# Mutating a minibinder against a Bacillus 4'-phosphopantetheinyl transferase

The target is a 4'-phosphopantetheinyl transferase superfamily protein from the Bacillus cereus group.

Target sequence: MEIYGIGIDILETNSFSGNTNINHLISKILTTKEQMYIQQSNLAKHNFLVISFAFKEAASKAIGTGIFNKKINLQSIELTWENDFVKDIQILGNHNEYKFKLSMTHSSTFILASVIAYRTF

Starting binder sequence: DKPREEIEEILRFIDKVFEKALKLKDYFSPEQMEELLELIQFSLQELFKPAIDLIFKENPGLSEEEKEEYEKELEEKLERRMREFREEIRKR

Folding the sequences together gives this model.
Amino acid sequence: MEIYGIGIDILETNSFSGNTNINHLISKILTTKEQMYIQQSNLAKHNFLVISFAFKEAASKAIGTGIFNKKINLQSIELTWENDFVKDIQILGNHNEYKFKLSMTHSSTFILASVIAYRTF
Amino acid sequence: DKPREEIEEILRFIDKVFEKALKLKDYFSPEQMEELLELIQFSLQELFKPAIDLIFKENPGLSEEEKEEYEKELEEKLERRMREFREEIRKR
């Protein structure tokens, strides 16, 4: 087992507030499972999106600096939501060797998502 | 040597976080930058324990005293960067 990479993403909390085409962004950013979960979530769609985007960007940075030379598709990164919190991150396809430690915090201005990507050999 | 290399990567990551965050000072008020500093502190402290635990788990020859020294080193780095960050946002 080894630390593969560390990533952080800083966004304005209101980055998706007032978006006139939020359903299009949902279809582009979220996986099918995430889109099913948002229907039962108590979070406003824009809050669900900003959290999801921040974690996917942090995860992309954590693994993109190691094995992948470029950004991976955000729909290739799948978040596990439970009780309106992100519990886990998976890279879809044949990249399930990556595991993640997660942290998220926010204020009225900023959201900060951070991850440690590691491998369990 | 491998635990030391991983600690050095975490230390460099702390530097990168503060360097990126400081670039935001031209776009946000000093009060908002203090908000951001508190979020960074929380986020990095939440990463230190799991990071050290991962390093320790894969290096069974690492003593508890060495683990504590690594934790202290990360905390001291964080405190130093936080002081420097506050100084930079208050210069205006």

Every structure and binding effect described here comes from a predictive model, not a lab measurement.

## Step 1: What does L54I do in the binder's second helix?

Prediction: L54I leaves binding essentially unchanged. Leucine lies against M1, I3 and Y118 of the target, and isoleucine keeps those neighbours while also reaching E2. The two side chains match in size and hydrophobicity, which probably makes them interchangeable here. The starting design remains the current lead.

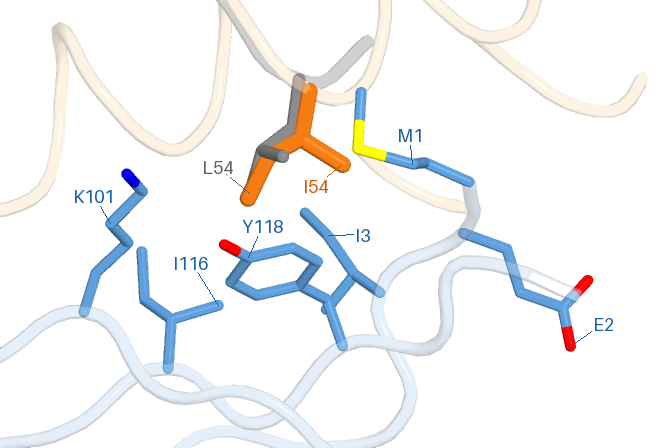
L54I near target M1, E2, I3 and Y118, with the old side chain in gray, the new one in orange and target residues in blue. Dashes in these pictures mark polar contacts in a single prediction; the text goes by what most predictions agree on, which may be fewer bonds.

## Step 2: How does S43L affect the complex?

Prediction: S43L stabilizes the complex and becomes the current lead. Serine, in the second helix, makes a hydrogen bond to target S114. Leucine gives that up and spreads across the target's I8, S103, M104, T105, L112 and S114, all on strands. Nearby, binder L36 gains contact with target L112, while binder L47 loses S114. Covering this uncharged surface with a nonpolar side chain seems to be worth more than the hydrogen bond.

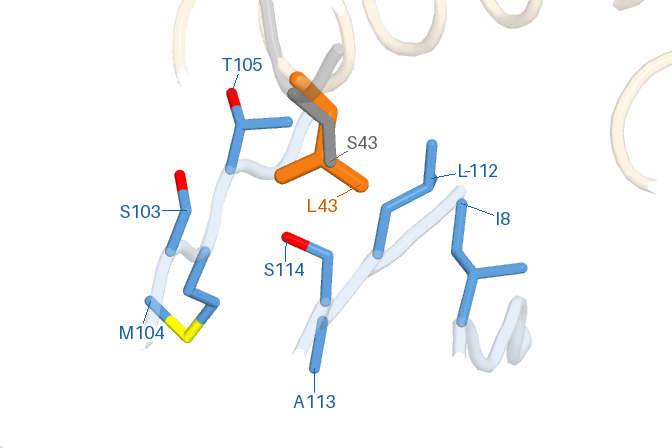
S43L among target I8, S103, T105, L112 and S114.

## Step 3: Does K2R change binding?

Prediction: the design binds about as tightly with K2R, and the mutation is not kept. Lysine, at the start of the first helix, forms a salt bridge with target E2. Arginine preserves the bridge and also rests against that glutamate. Either positive side chain appears able to do the job.

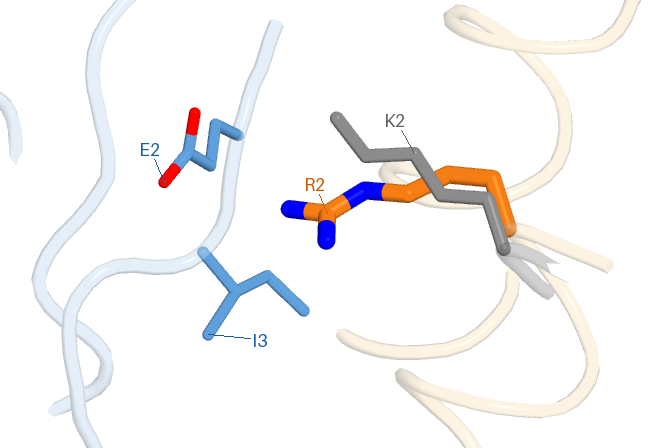
K2R beside target E2 and I3.

## Step 4: What happens with E58G?

Prediction: the E58G design binds more tightly and takes over as the current lead. The glutamate, in the second helix, touches target M1 and E2 and hydrogen bonds to the backbone of E2 and I3. Glycine only grazes M1, while binder K2 now settles against target E2.

The lost contacts make this a surprising result. One possibility is that removing a negative charge beside target E2 relieves repulsion and leaves more room for the lysine.

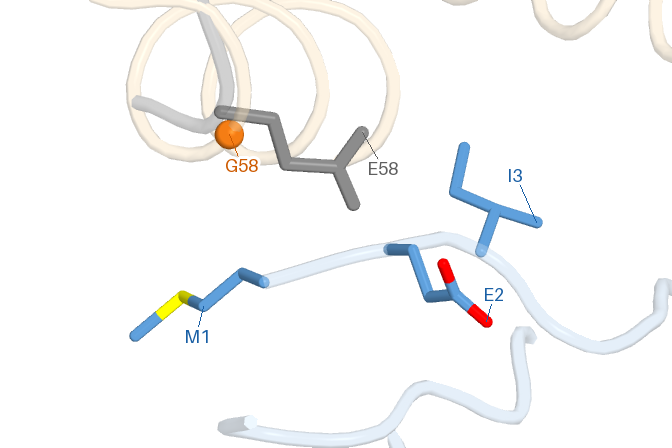
E58G next to target M1, E2 and I3.

## Step 5: What is the effect of L43K?

Prediction: L43K strongly destabilizes the complex, so leucine stays. Lysine still lies along target S103, M104, T105 and S114, and it hydrogen bonds to S103, as binder E46 now does too. However, it loses the hydrophobic I8 and L112, and binder L36 also comes away from L112. The likely cost is burying a charge on a surface that offers no acidic partner.

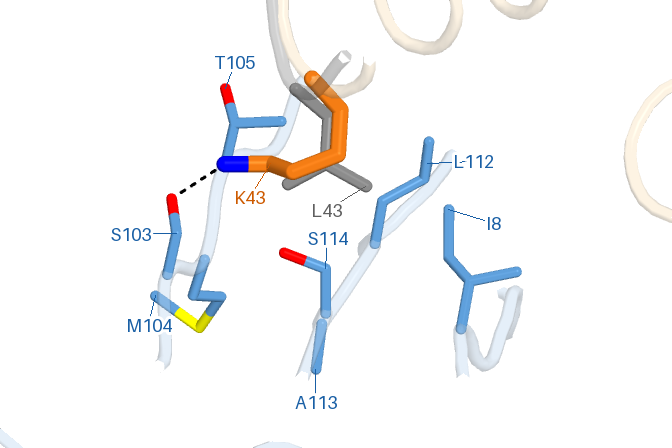
L43K with target I8, S103, T105, L112 and S114.

## Step 6: Does E9D matter?

Prediction: E9D makes no real difference to binding and is set aside. The glutamate, in the first helix, only brushes target Y4 and G5, and the shorter aspartate makes no lasting contact. Binder P50 picks up target I116 without evident benefit. Position 9 seems to contribute little.

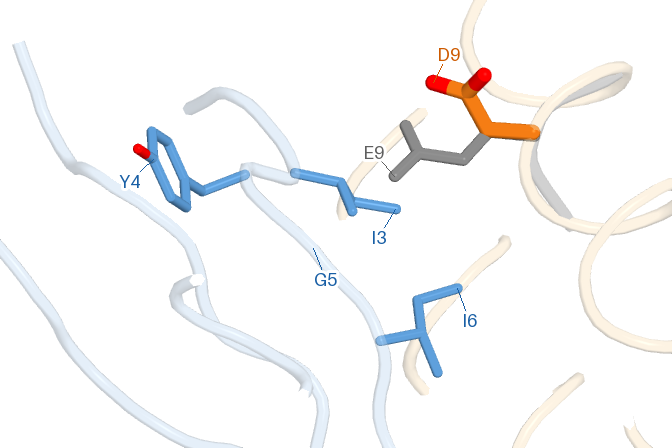
E9D near target Y4 and G5.

## Step 7: How does the design respond to I40V?

Prediction: with I40V, binding holds level, and the current lead is unchanged. Isoleucine, in the second helix, is just within reach of target L112, while valine makes firmer contact despite being smaller. Both are branched and nonpolar, and the interface apparently accepts either.

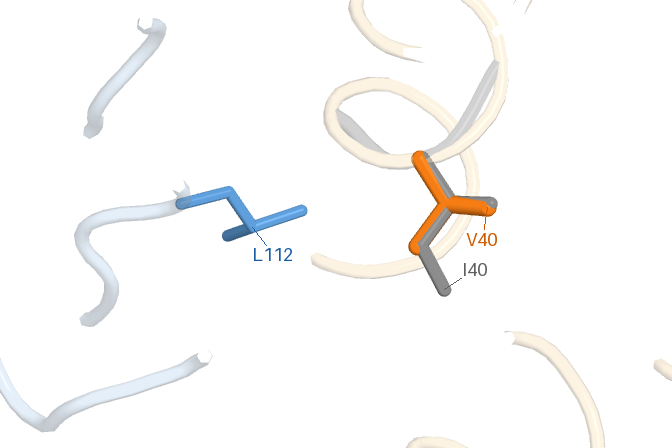
I40V beside target L112.

## Step 8: What do F13V, V17W, A51M and L54V do together?

Prediction: this design is a much poorer binder and is dropped. In the first helix, F13 covers target I6, G7 and I8, whereas valine reaches only I6. Tryptophan at 17 extends from target I8 to D9, I10 and L112. In the second helix, methionine at 51 firms up alanine's faint contacts with target I3 and I116, and valine at 54 adds M1 and E2 to I3 and Y118.

Meanwhile, binder L43 loses target I8 and binder L47 loses I6. The redistributed bulk may disturb how the helices sit on the strands, but no single mutation can be blamed.

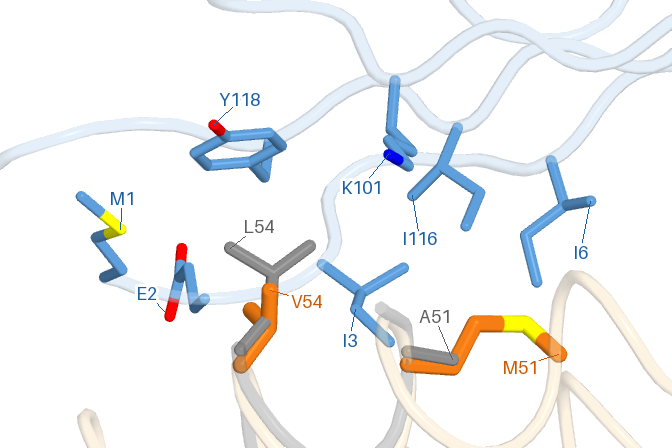
L54V and A51M near target M1, I3, I116 and Y118.

## Step 9: How do K2M, K20L, L39S and K57Q affect binding?

Prediction: the combination binds far more weakly and is not carried forward. Methionine at 2 gives up lysine's salt bridge to target E2 and its hydrogen bond to the M1 backbone. L39, in the second helix, spans target T105, H106, S107, F110 and L112, of which serine retains only L112.

The other mutations look milder. Leucine at 20 removes a positive charge near target K61 and touches I10, and glutamine at 57 keeps lysine's contact with target M1. The losses at 2 and 39 are plausible causes, though neither is tested alone.

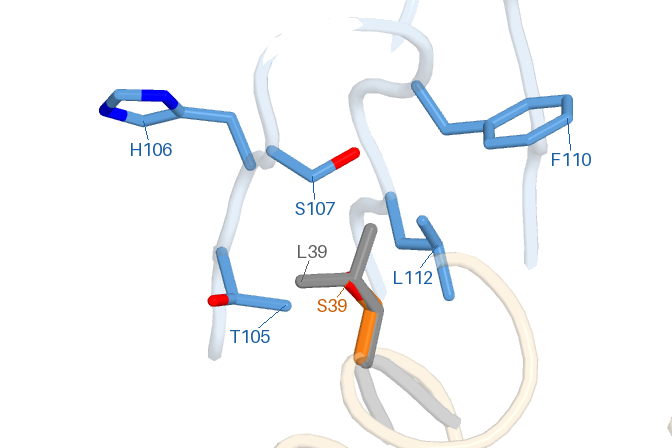
L39S facing target T105, H106, S107, F110 and L112.

## Step 10: What comes of E6W, K20W, F28M and A51M?

Prediction: together they greatly destabilize the complex, and the current lead stands. Tryptophan at 6 leans on target I3 but loses glutamate's hydrogen bond to that residue's backbone. Tryptophan at 20 trades the like-charge approach to target K61 for contact with I10. In the binder's loop, methionine at 28 keeps target E12 and F110 but loses T109. Methionine at 51 fills in against target I3, I6 and I116, while binder L47 shifts from I6 to S114.

The added hydrophobic contact does not appear to compensate for what is disturbed, although the individual effects cannot be separated.

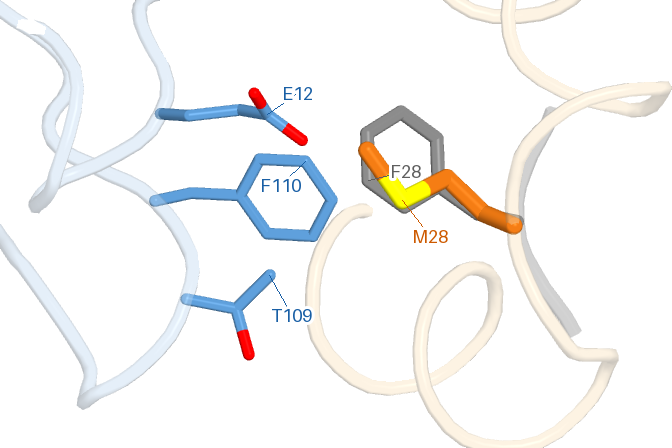
F28M beside target E12, T109 and F110.

## Step 11: How does L54K fare?

Prediction: L54K weakens binding sharply, so it is discarded. In the current lead, L54 sits against target I3 and Y118. Lysine keeps Y118 and reaches M1 but leaves I3. Binder L47 also loses target I6, and binder K57 loses M1. A charged side chain probably suits this hydrophobic patch poorly, and target K101 nearby carries the same charge.

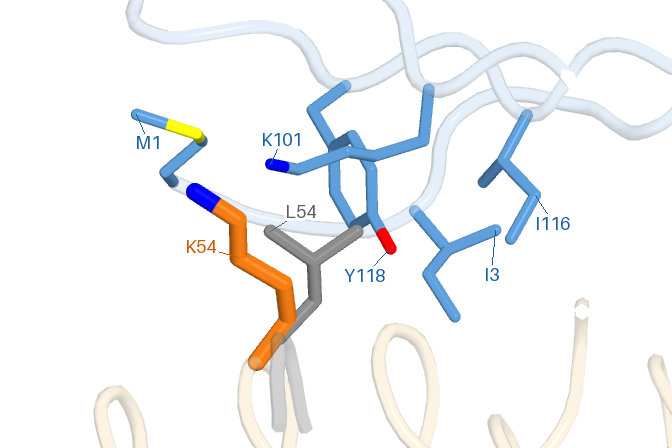
L54K among target M1, I3, K101 and Y118.

## Step 12: And what about L54F?

Prediction: L54F makes a far poorer binder, and leucine is retained. Phenylalanine keeps target I3 and Y118 and adds M1, K101 and I116, while binder P50 shifts from target K101 to I116. The longer contact list does not explain the outcome. The rigid ring may be too bulky for a site that accepts leucine and isoleucine, suggesting that shape matters as well as hydrophobicity.

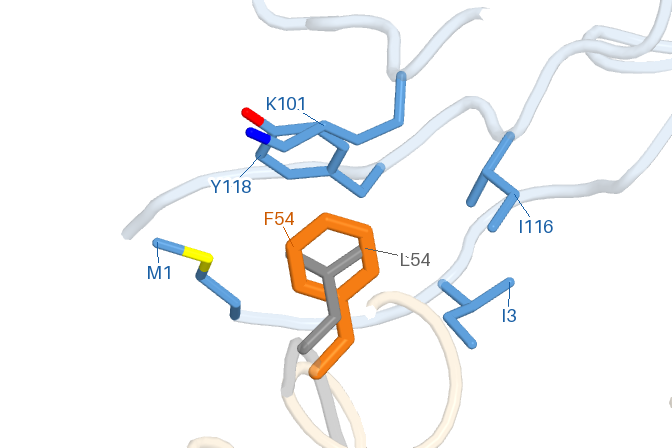
L54F among target M1, I3, K101, I116 and Y118.

## Step 13: What is the combined effect of E5R, L47V, P50N and L54I?

Prediction: this set stabilizes the complex and becomes the current lead. Position 5 makes no persistent target contact as either glutamate or arginine. L47 rests on target I6 and I116, whereas valine only skims S103, S114 and I116. Asparagine at 50 keeps proline's contact with target K101, and isoleucine at 54 adds M1 to I3 and Y118. Binder K20 also gains target I10.

The contacts offer no clear explanation. Replacing a proline within the second helix could let it adopt a more suitable shape, but P50N is never tested alone. L54I by itself was neutral in the starting design, so the credit stays with the group.

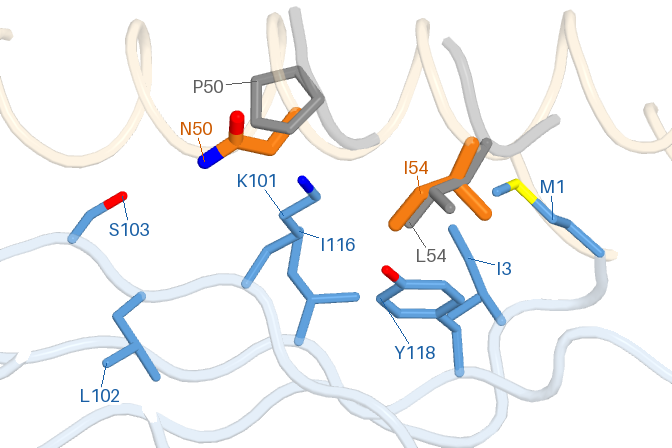
L54I and P50N near target M1, I3, K101 and Y118.

## Step 14: Does E35T alter the complex?

Prediction: the complex is about as stable with E35T, which is not adopted. The glutamate, in the second helix, hydrogen bonds to S107 and T109 in a target loop. Threonine loses these bonds and stays only in light contact with S107. They may be worth little because water can satisfy the same polar groups.

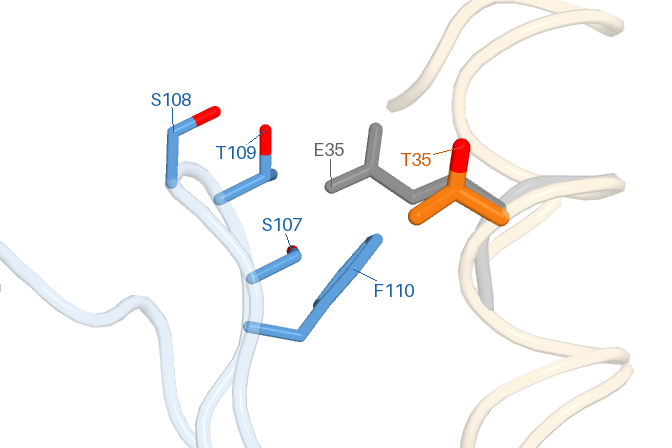
E35T by target S107, S108 and T109.

## Step 15: Where do K2N, E9Y, I40Y and E46L take the design?

Prediction: binding becomes much weaker, and none of these mutations is kept. Asparagine at 2 loses lysine's hold on target E2 and the M1 backbone. The tyrosines make no stable contact, where E9 had brushed target I3, Y4 and G5, and I40 had brushed L112. Position 46 swaps a marginal contact with target S103 for one with I10.

Unmutated binder residues suffer too: F13 loses target G7, K20 loses I10 and F28 loses T109. This suggests a shift of the whole binder, which cannot be traced to one mutation.

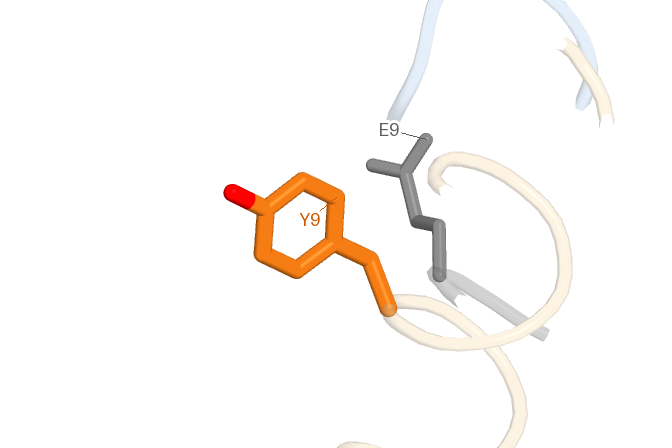
E9Y, with the old binder laid onto the new pose and no target residue close enough to draw.

## Step 16: What does F13L do in the first helix?

Prediction: F13L has no appreciable effect on binding, so phenylalanine stays. Leucine keeps target I6 and I8 but loses G7. Elsewhere, binder K20 trades target I10 for a salt bridge with D9, binder V47 reaches I6, and binder L43 reaches A113. An aromatic ring seems unnecessary as long as a sizeable hydrophobic side chain covers the target's I6 and I8.

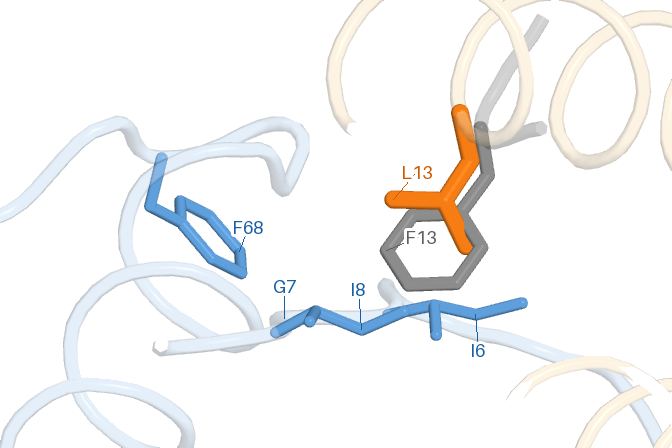
F13L over target I6, G7 and I8.

## Step 17: How do E6H, F42Y, I54Y and G58Q play out?

Prediction: the resulting design binds far more weakly and is left behind. Histidine at 6 touches target I3 but loses the backbone hydrogen bond. Tyrosine at 42 meets target T105 just as phenylalanine does, and glutamine at 58, like glycine, hardly reaches M1. Tyrosine at 54 keeps isoleucine's neighbours and adds hydrogen bonds to the backbone of target M1 and E2.

At the same time, binder K2 loses target M1 and E2, and binder K57 loses M1. Crowding by a ring at 54 would fit with step 12, but the other mutations may contribute.

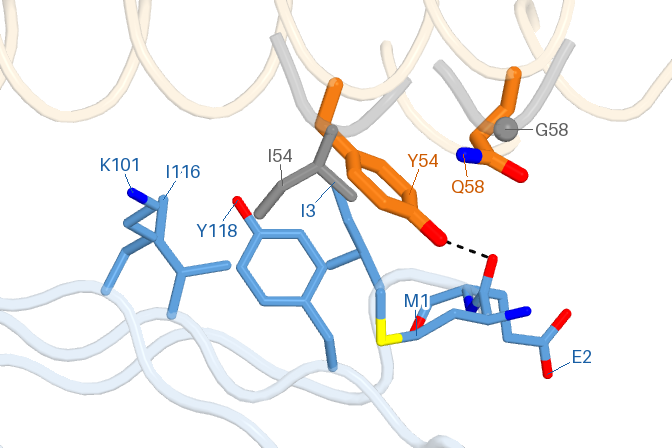
I54Y and G58Q near target M1, E2, I3 and Y118.

## Step 18: Does L43I make a difference?

Prediction: L43I is neither a better nor a poorer binder, and the current lead keeps leucine. Isoleucine covers the same target S103, M104, T105, L112 and S114, exchanging I8 for A113. Taken with serine and lysine, this suggests that the site favors a medium-sized nonpolar side chain, with some freedom in its branching.

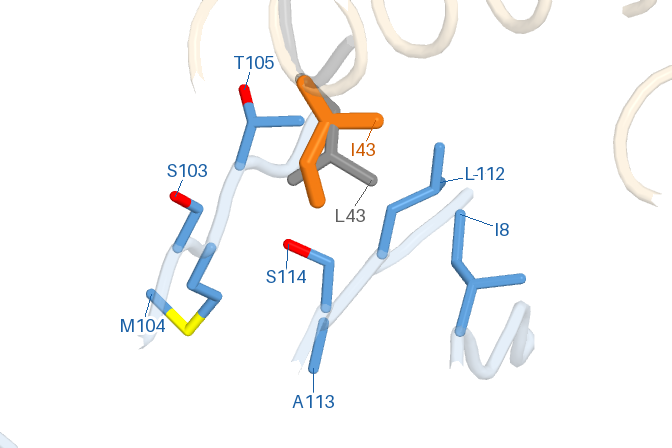
L43I among target I8, S103, T105, L112, A113 and S114.

## Step 19: What does I40V do in the current lead?

Prediction: I40V again leaves binding about where it was, and isoleucine is retained. As in step 7, valine turns a glancing contact with target L112 into a closer one. The same result in two backgrounds suggests that this small adjustment matters little.

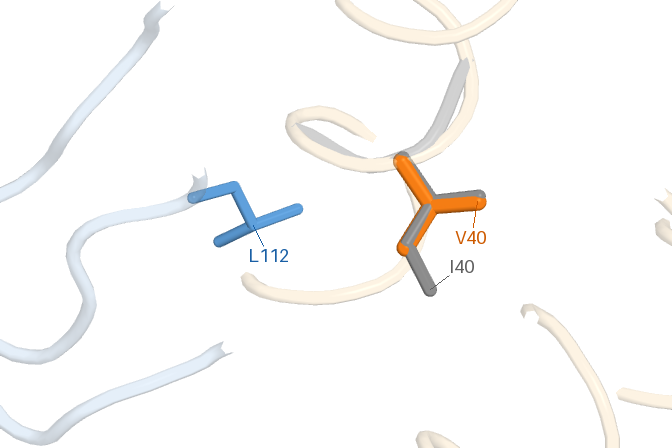
I40V next to target L112.

## What this target wants from a binder

The best design is the one from step 13, carrying E5R, S43L, L47V, P50N, L54I and E58G. It is predicted to bind much more tightly than the starting design, and its interface is modelled with confidence.

Final binder sequence: DKPRREIEEILRFIDKVFEKALKLKDYFSPEQMEELLELIQFLLQEVFKNAIDIIFKGNPGLSEEEKEEYEKELEEKLERRMREFREEIRKR

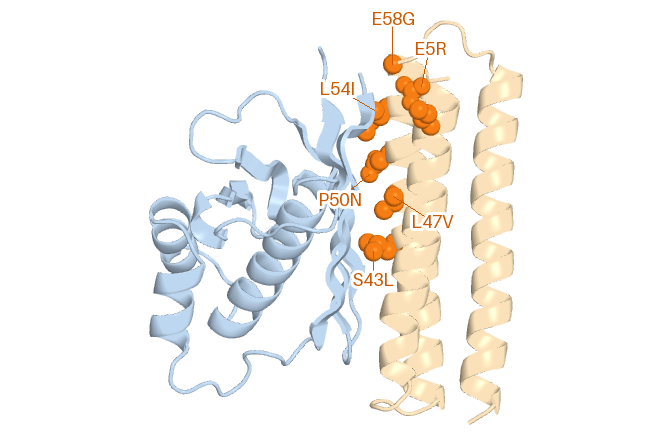
The final complex, with the target in pale blue, the binder in pale orange and side chains that differ from the start as orange spheres.

The predictions favor well-fitted nonpolar side chains on the target's strands, most clearly at binder positions 43 and 54. At 43, leucine or isoleucine covers the surface around target T105, L112 and S114; serine is poorer and lysine much poorer. At 54, leucine or isoleucine suits target I3 and Y118, while lysine and phenylalanine are each strongly disfavored.

Other hydrophobic residues extend the modelled interface. Binder F13 and V17 cover target I8, and leucine also serves at 13. Binder F28, L36 and L39 gather around target F110, with F42 on T105 and I55 on I3. Apart from position 13, these are either unmutated or changed only in groups, so their individual needs are less certain.

Near the target's N-terminus, the predictions favor glycine over glutamate at binder position 58 and accept lysine or arginine at 2, opposite target E2. Binder E6 and its hydrogen bond to the target's I3 backbone are sensible to keep, though the evidence comes only from combined mutations. Positions 9, 35 and 40 tolerate the single mutations tried.

Above all, the predictions argue against putting a positive charge at 43 or 54, or an aromatic ring at 54. They also caution against choosing a mutation just because it touches more of the target, since L54F gains neighbours and is predicted to bind far more weakly, while E58G sheds them and is predicted to bind more tightly.